Student: How does a small helical binder hold on to a surface where nonpolar patches lie among amides, acids and exposed loop backbone? The target here is an Rrf2 family transcriptional regulator from Ktedonobacteria.

Target sequence: MKLSEGVEWGLHCVSVLAGLPSGATLPTKTLAEYHGLSETYLSKHLQALTNARIIESVPGPRGGYRLLRLPEEITLLEIVEAIDGREPLFRCTEIRQRGPLACEASAQAYRLPCGIHVAMARAEKAWREALKTQTLADIVNQYTQDVDPQQQQRRNQWMSERLRSAPKKS

Starting minibinder: GETEEQRRIRRDVESFQFNLVIIHVRSILVHLRKALKAAGLDTPGNRARVSALEARVDEIKAAWDAYIESQ

This is the structural model for those sequences.
Amino acid sequence: MKLSEGVEWGLHCVSVLAGLPSGATLPTKTLAEYHGLSETYLSKHLQALTNARIIESVPGPRGGYRLLRLPEEITLLEIVEAIDGREPLFRCTEIRQRGPLACEASAQAYRLPCGIHVAMARAEKAWREALKTQTLADIVNQYTQDVDPQQQQRRNQWMSERLRSAPKKS
Amino acid sequence: GETEEQRRIRRDVESFQFNLVIIHVRSILVHLRKALKAAGLDTPGNRARVSALEARVDEIKAAWDAYIESQ
Repeated sequence: MKLSEGVEWGLHCVSVLAGLPSGATLPTKTLAEYHGLSETYLSKHLQALTNARIIESVPGPRGGYRLLRLPEEITLLEIVEAIDGREPLFRCTEIRQRGPLACEASAQAYRLPCGIHVAMARAEKAWREALKTQTLADIVNQYTQDVDPQQQQRRNQWMSERLRSAPKKS
Repeated sequence: GETEEQRRIRRDVESFQFNLVIIHVRSILVHLRKALKAAGLDTPGNRARVSALEARVDEIKAAWDAYIESQ
């Protein structure tokens, strides 16, 4: 089972957005610069998160991204599904109908899912339920407890200098 | 002296720190709801009690935001 890199970077981005001061946003360029990523790569993941109503894009030259919902209301499953989709990871190709006996088998012989499909679907459901019980707030809280406070202060300073609610030159 | 821009950045840094505490407190209340449900104590009375705590946290967050805006 493999999650895309987009899920990892999406989680990092929404974690940064979770702490923003009221009214503040961060543009794609700032988020990409912070993580050492290209704007093009990050932009499609931010769009996916926007389409899923996890973040919102504030338009205009003073715009950027911010969370649309509270961190404790956003599950990890929602983030995964926003970026990687909701399609099952295991796709049954109905191999039983591809062998040399396929043309002799009635449609009724394969009406029930095979045991392999049932087992994999059960495992995927358990994995999805685990992601459903964790929230963005849980991730942010764990990070805050684990990270060096001096590093966190430097990150907050760096972000505060680049927020779009700060004074604009013009 | 501290410029207006430097003062704004300082207030934003303070707000980042405050927001992390608020996220933590709100997350504790979510976990409290889960613990009550697991114990079979997800009663209308207990739901109302937790909602009241959430509302108090929201009031404190709103007071912080008003204070920062006034600075």

Tutor: It has to cover nonpolar surface while giving partners to the polar groups it shields from water. Every effect on binding that we discuss is a computed judgment of a predicted interface, so neither structures nor outcomes are measured.

Student: The first round makes N19R and L20I in the binder. N19 lies against target G19 and hydrogen-bonds to the backbone of target G19 and L20. The binder's own L20 grazes target V140, N141, T144 and Q152. What happens?

Tutor: Predicted affinity falls, so the starting design stays. R19 still touches target G19 but bonds to the backbone of target A18, while I20 rests on target T144. Arginine may be too long to reproduce asparagine's bonds to the loop.

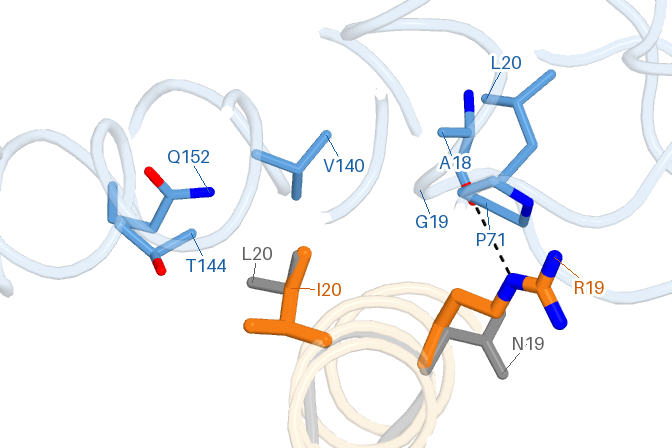
Binder N19R and L20I near target A18, G19, L20 and T144, with old side chains gray, new ones orange and target residues blue. Each close-up shows one of several predicted models, with close polar atoms joined by dashes; only those that persist from model to model count as bonds in the text.

Student: What about D12K and H24L? Binder D12 contacts target P21, S160 and L163, and H24 contacts target N141.

Tutor: Predicted affinity is essentially unchanged, and neither substitution is kept. K12 touches only target L163, and L24 still meets target N141. Unless the two effects cancel, position 12 seems not to need a negative charge.

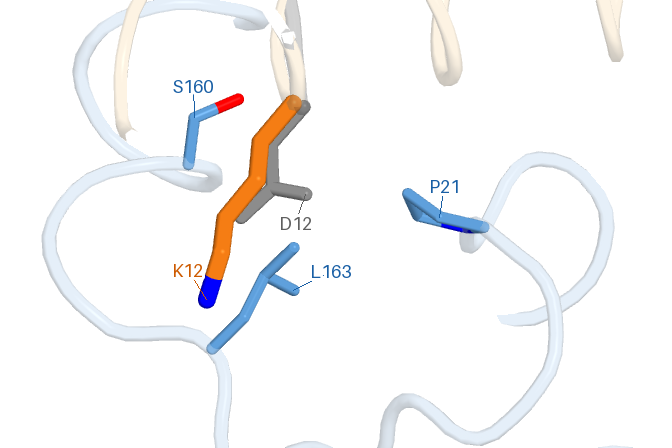
Binder D12K with target P21, S160 and L163.

Student: And L20N with H24Y, replacing the loosely placed binder leucine and the histidine against target N141?

Tutor: This pair is expected to enhance affinity and becomes the best design so far. N20 settles against target T144 and Y24 against target N141, although binder S27 loses its hydrogen bond to target D138. An amide and a broader ring may suit this polar patch, but their contributions cannot be separated.

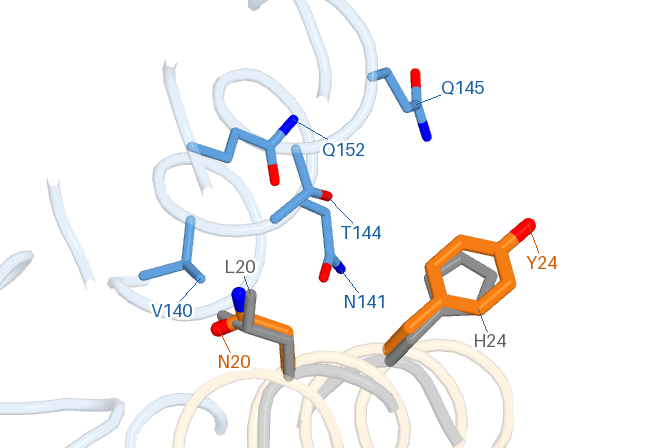
Binder L20N and H24Y with target V140, N141, T144, Q145 and Q152.

Student: From there come R8A and Q17H. Binder R8 hydrogen-bonds to the backbone of target S160, and Q17 to target Q153.

Tutor: Predicted affinity falls. H17 preserves the bond to target Q153, but A8 has no lasting contact. Losing arginine's reach to the backbone is a plausible cost, though histidine could also be a poorer partner.

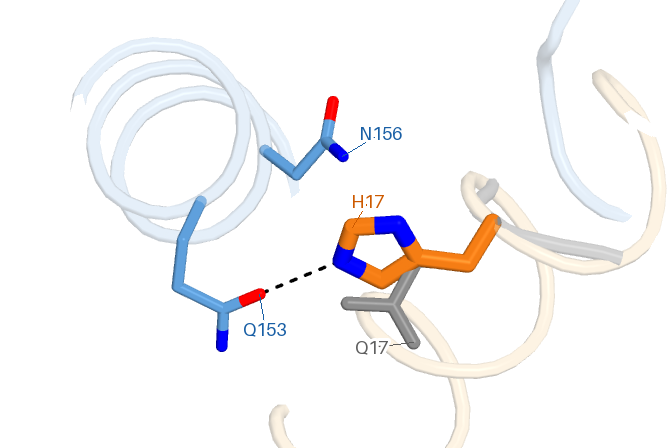
Binder Q17H with target Q153 and N156.

Student: How do V13Q and H31T fare? Binder V13 sits against target N156 and Q157, with a backbone hydrogen bond to target S160. H31 bonds to target D138.

Tutor: They are expected to reduce affinity greatly. The binder shifts, leaving Q13 without a stable partner and T31 against target E8, and binder K34 loses its bond to the backbone of target T133. Disturbing two distant points on the first helix probably loosens its placement.

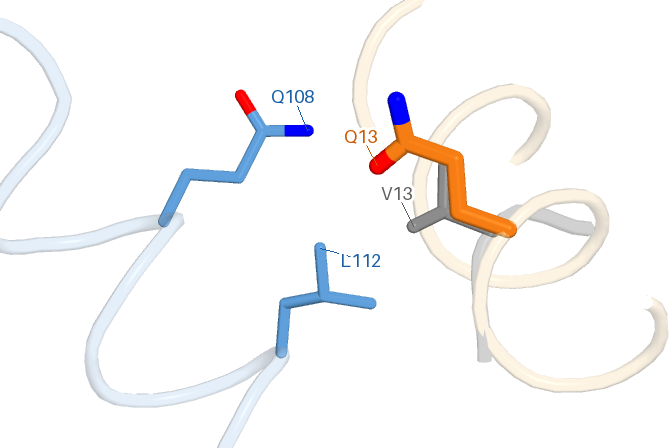
Binder V13Q with target Q108 and L112, the two designs superimposed.

Student: Next are Q17P and N20M, at the binder residues meeting target Q153 and T144, respectively.

Tutor: Predicted affinity falls steeply. P17 makes no consistent contact, while M20 reaches target G19 and V140. Binder S27 regains its bond to target D138, but binder V13, N19 and I23 each lose a contact. Proline lacks the backbone NH that a helix uses, so it may distort this stretch.

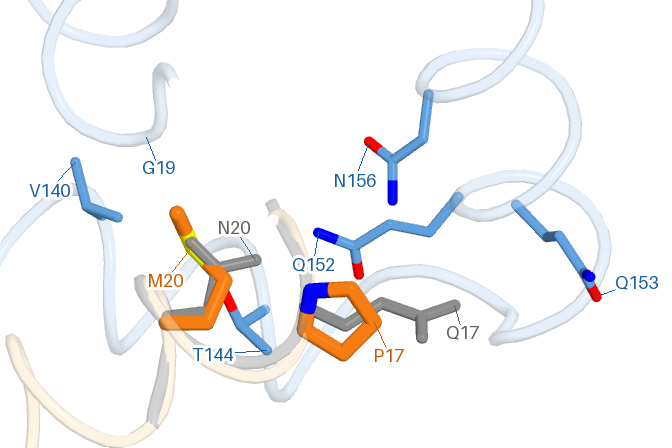
Binder Q17P and N20M with target G19, V140, T144 and Q153.

Student: What of Y24H and D65N? Binder Y24 rests on target N141, and D65, on the second helix, hydrogen-bonds to target S22.

Tutor: They are expected to reduce affinity. H24 still meets target N141 and the binder S27 bond to target D138 returns, but N65 only brushes target S22. Either the smaller ring or the lost bond from the second helix could be responsible.

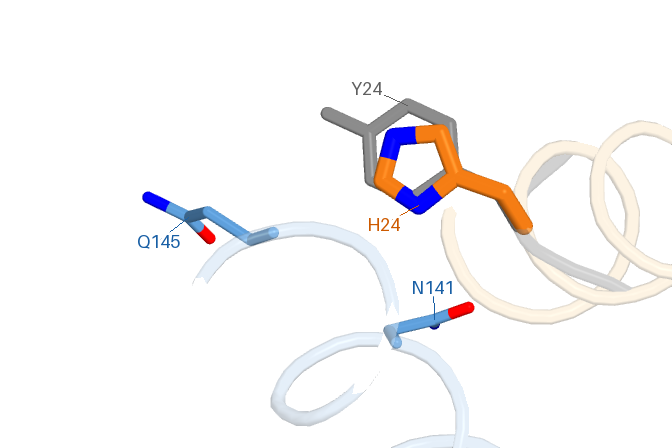
Binder Y24H with target N141 and Q145.

Student: Then I9E and I23L. Binder I9 lies on target S160 and E161, while I23 nestles among target A18, P71, A137 and V140.

Tutor: Predicted affinity falls sharply, and the binder cannot be placed reliably, so there are no new contacts to read. Glutamate may be repelled by target E161, and leucine's different branching may fit the nonpolar pocket poorly.

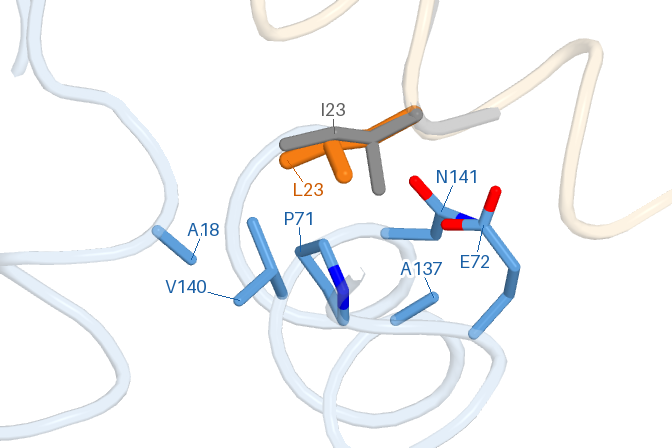
Binder I23L with target A18, P71, A137 and V140.

Student: Suppose that isoleucine changes by I9V, alongside S15P, where the binder's serine touches target P21?

Tutor: That is expected to reduce affinity. P15 stays against target P21, but V9 leaves target S160 and E161 and only skims target Q153, while neighboring contacts rearrange. A shorter side chain, a proline-strained helix or both may be the cause.

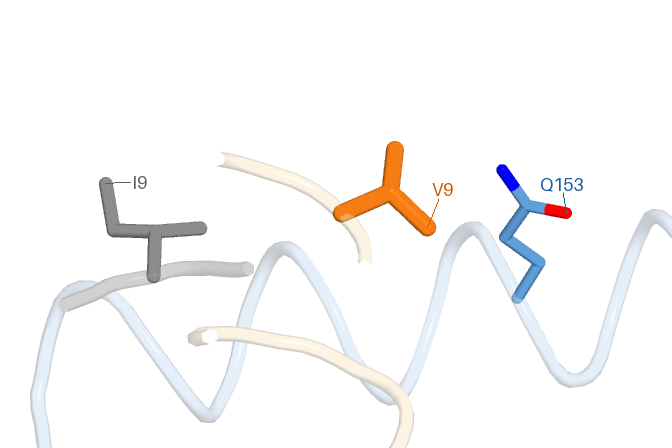
Binder I9V with target Q153, the two designs superimposed.

Student: How about N19T and D65L? Both original residues hydrogen-bond to one target loop, N19 at target G19 and L20, and D65 at target S22.

Tutor: Predicted affinity falls. T19 touches target G19 and L65 touches target S22, but those hydrogen bonds vanish, and binder I9 loses its contacts. This loop seems to favor polar partners of suitable reach over mere coverage.

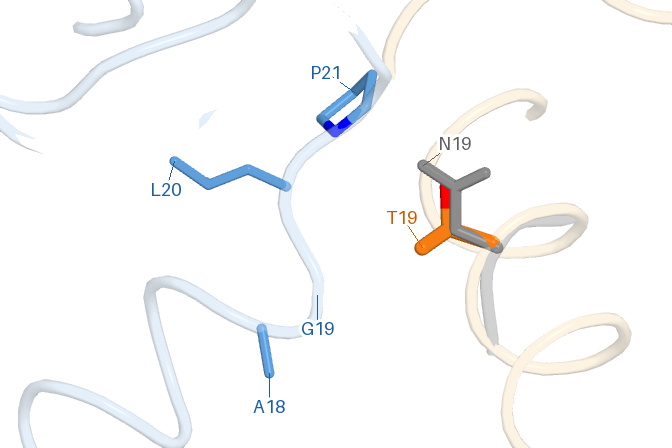
Binder N19T with target A18, G19, L20 and P21.

Student: And I23Q with R26N? Binder I23 occupies the nonpolar pocket, and R26 leans on target E72.

Tutor: The pair is expected to reduce affinity. The binder docks differently, with Q23 against target M1 and N26 lacking a regular partner. An amide is probably costly to bury in the pocket, and asparagine offers target E72 neither arginine's length nor its charge.

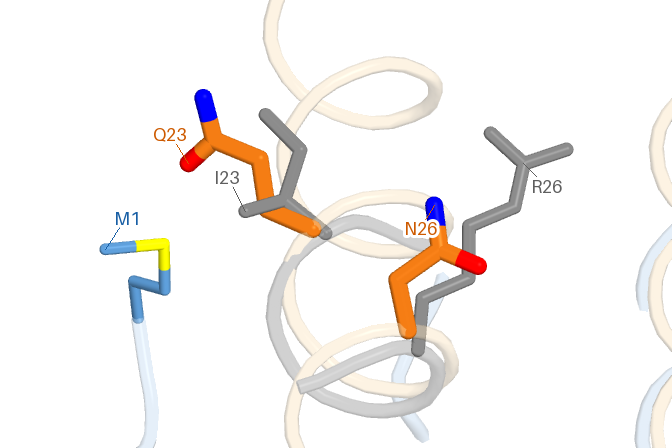
Binder I23Q and R26N with target M1, the two designs superimposed.

Student: What follows from D12A and H31K? Binder D12 lies against target P21, S160 and L163, and H31 hydrogen-bonds to target D138.

Tutor: Predicted affinity rises, and both join N20 and Y24 in the best design so far. A12 touches just target S160, while K31 forms a salt bridge with target D138. Binder K34 gives up its bond to target T133. The charge pair is a likely benefit, but alanine also favors helices, so neither gets sole credit.

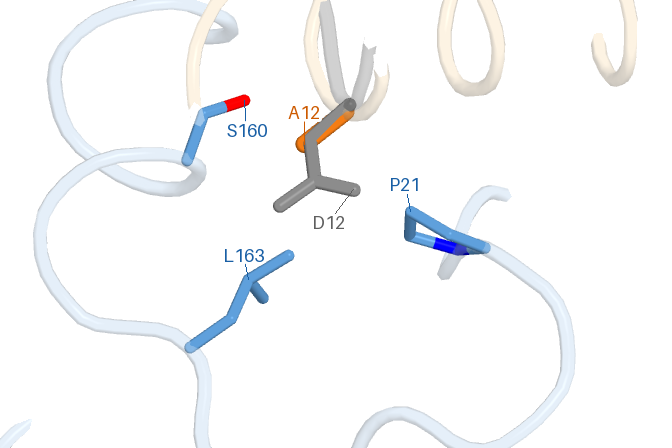
Binder D12A with target P21, S160 and L163.

Student: On that design, what do S15V and K34V do? Binder S15 contacts target P21, and K34 now only grazes target T133.

Tutor: Predicted affinity falls a long way. V15 still contacts target P21, and V34 has no persistent partner. These small contact changes do not explain so large a loss.

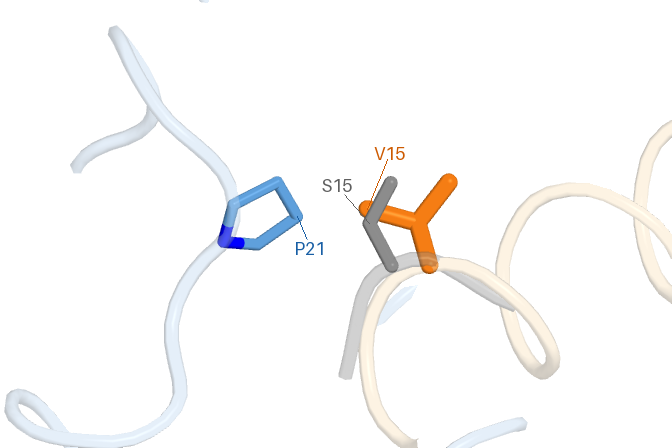
Binder S15V with target P21.

Student: Now I9K and F16R. Binder I9 meets target S160 and E161, and F16 lies among target G19, L20, P21, N156, M159 and L163.

Tutor: They are expected to reduce affinity severely. The binder adopts another orientation, in which neither new residue keeps hold of the target. A charged side chain probably cannot replace the aromatic ring in that largely nonpolar hollow, though K9 may contribute.

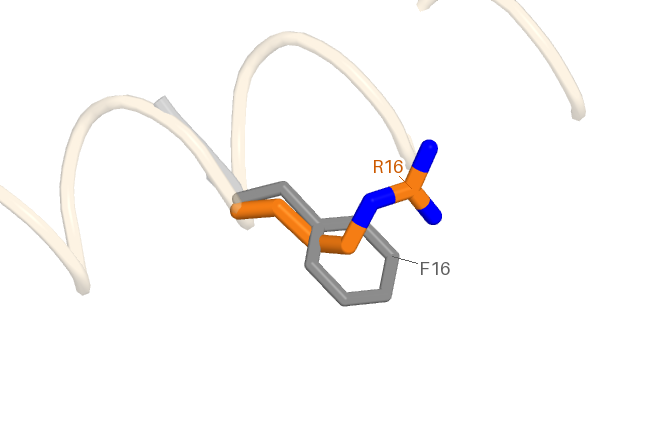
Binder F16R, the two designs superimposed.

Student: What about I9H and V13L, where the binder's isoleucine covers target S160 and E161 and its valine covers target N156 and Q157?

Tutor: Predicted affinity falls heavily, with no trustworthy arrangement of the complex. Both original residues branch close to the backbone, a shape that may fit this target helix better than the replacements do.

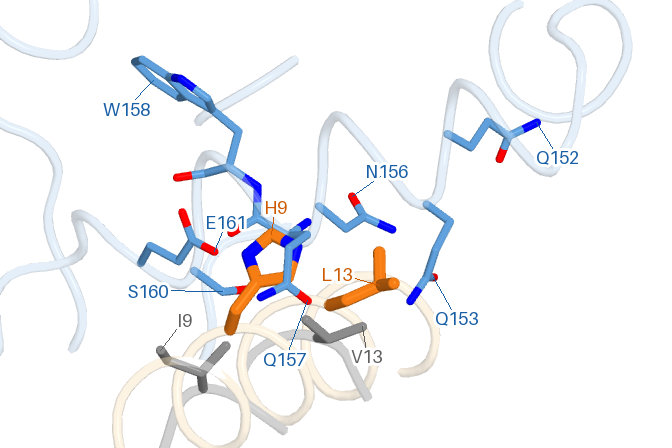
Binder I9H and V13L with target N156, Q157, S160 and E161, the two designs superimposed.

Student: And I23N with K34Y, changing the binder's pocket isoleucine and the lysine brushing target T133?

Tutor: Here predicted affinity falls drastically, and the binder's position is uncertain. As with I23Q, a polar group probably suits the pocket badly. The I23L round suggests that shape may count too, though each came with a second substitution.

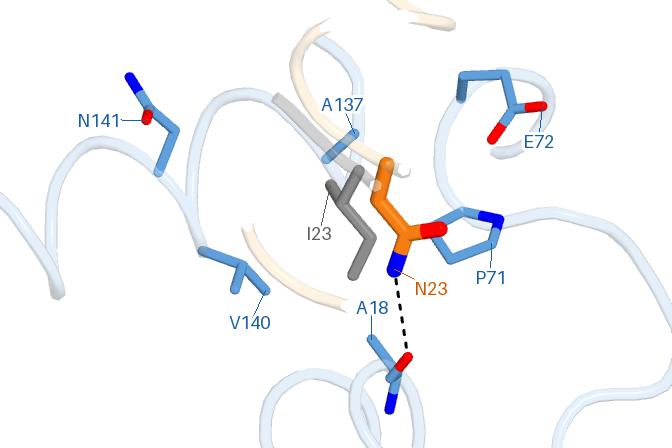
Binder I23N with target A18, P71, A137 and V140.

Student: How do F16P and D65R fare? Binder F16 fills the hollow by target M159, and D65 bonds to target S22.

Tutor: They are expected to reduce affinity greatly, and no dependable binding mode emerges. Proline removes the ring and probably disrupts the helix, while arginine cannot accept a hydrogen bond as aspartate's side chain does.

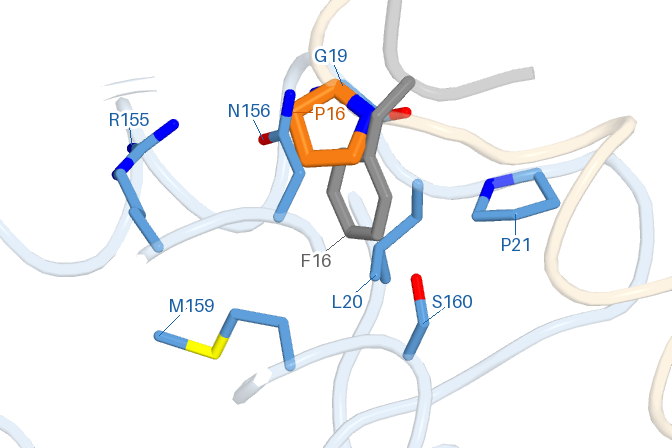
Binder F16P with target G19, L20, P21, N156 and M159, the two designs superimposed.

Student: What about A12L and N19L? Binder A12 touches target S160, and N19 bonds to the backbone of target G19 and L20.

Tutor: Predicted affinity falls sharply, leaving no convincing placement. Leucine's side chain cannot hydrogen-bond to the loop, which fits the losses with arginine and threonine at position 19. Extra bulk at position 12 is a less certain cause, since lysine appears tolerated there.

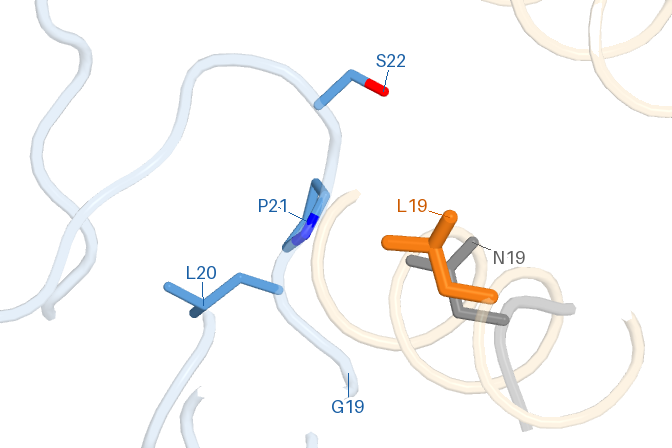
Binder N19L with target G19, L20, P21 and S22, the two designs superimposed.

Student: Which design comes out best overall?

Tutor: The one carrying D12A, L20N, H24Y and H31K. Its predicted affinity is far above that of the start, and its interface is modelled with confidence, with binder S27 now hydrogen-bonding to target N141.

Final sequence: GETEEQRRIRRAVESFQFNNVIIYVRSILVKLRKALKAAGLDTPGNRARVSALEARVDEIKAAWDAYIESQ

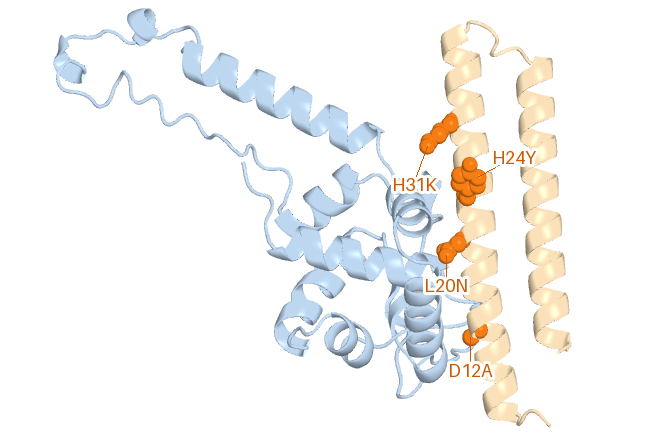
The final complex, with the target pale blue, the binder pale orange and side chains that differ from the start as orange spheres.

Student: So what does this target want from a binder?

Tutor: Substitutions come in pairs here, so preferences at single positions are inferences. The predictions favor an unbroken first helix with nonpolar anchors: aromatic F16 between target P21 and M159, I23 in the pocket by target A18 and V140, and branched I9 and V13 along the target helix bearing S160.

Around those anchors, they favor matched polar partners: binder N19 for the target's loop backbone, D65 for target S22, N20 and Y24 for target T144 and N141, and positive K31 for target D138, accompanied by a small alanine at binder position 12. They also favor retaining binder R8, S15, Q17, R26 and K34. They disfavor proline within the first helix, polar or reshaped anchors, and replacements that touch the target loop but give up its hydrogen bonds.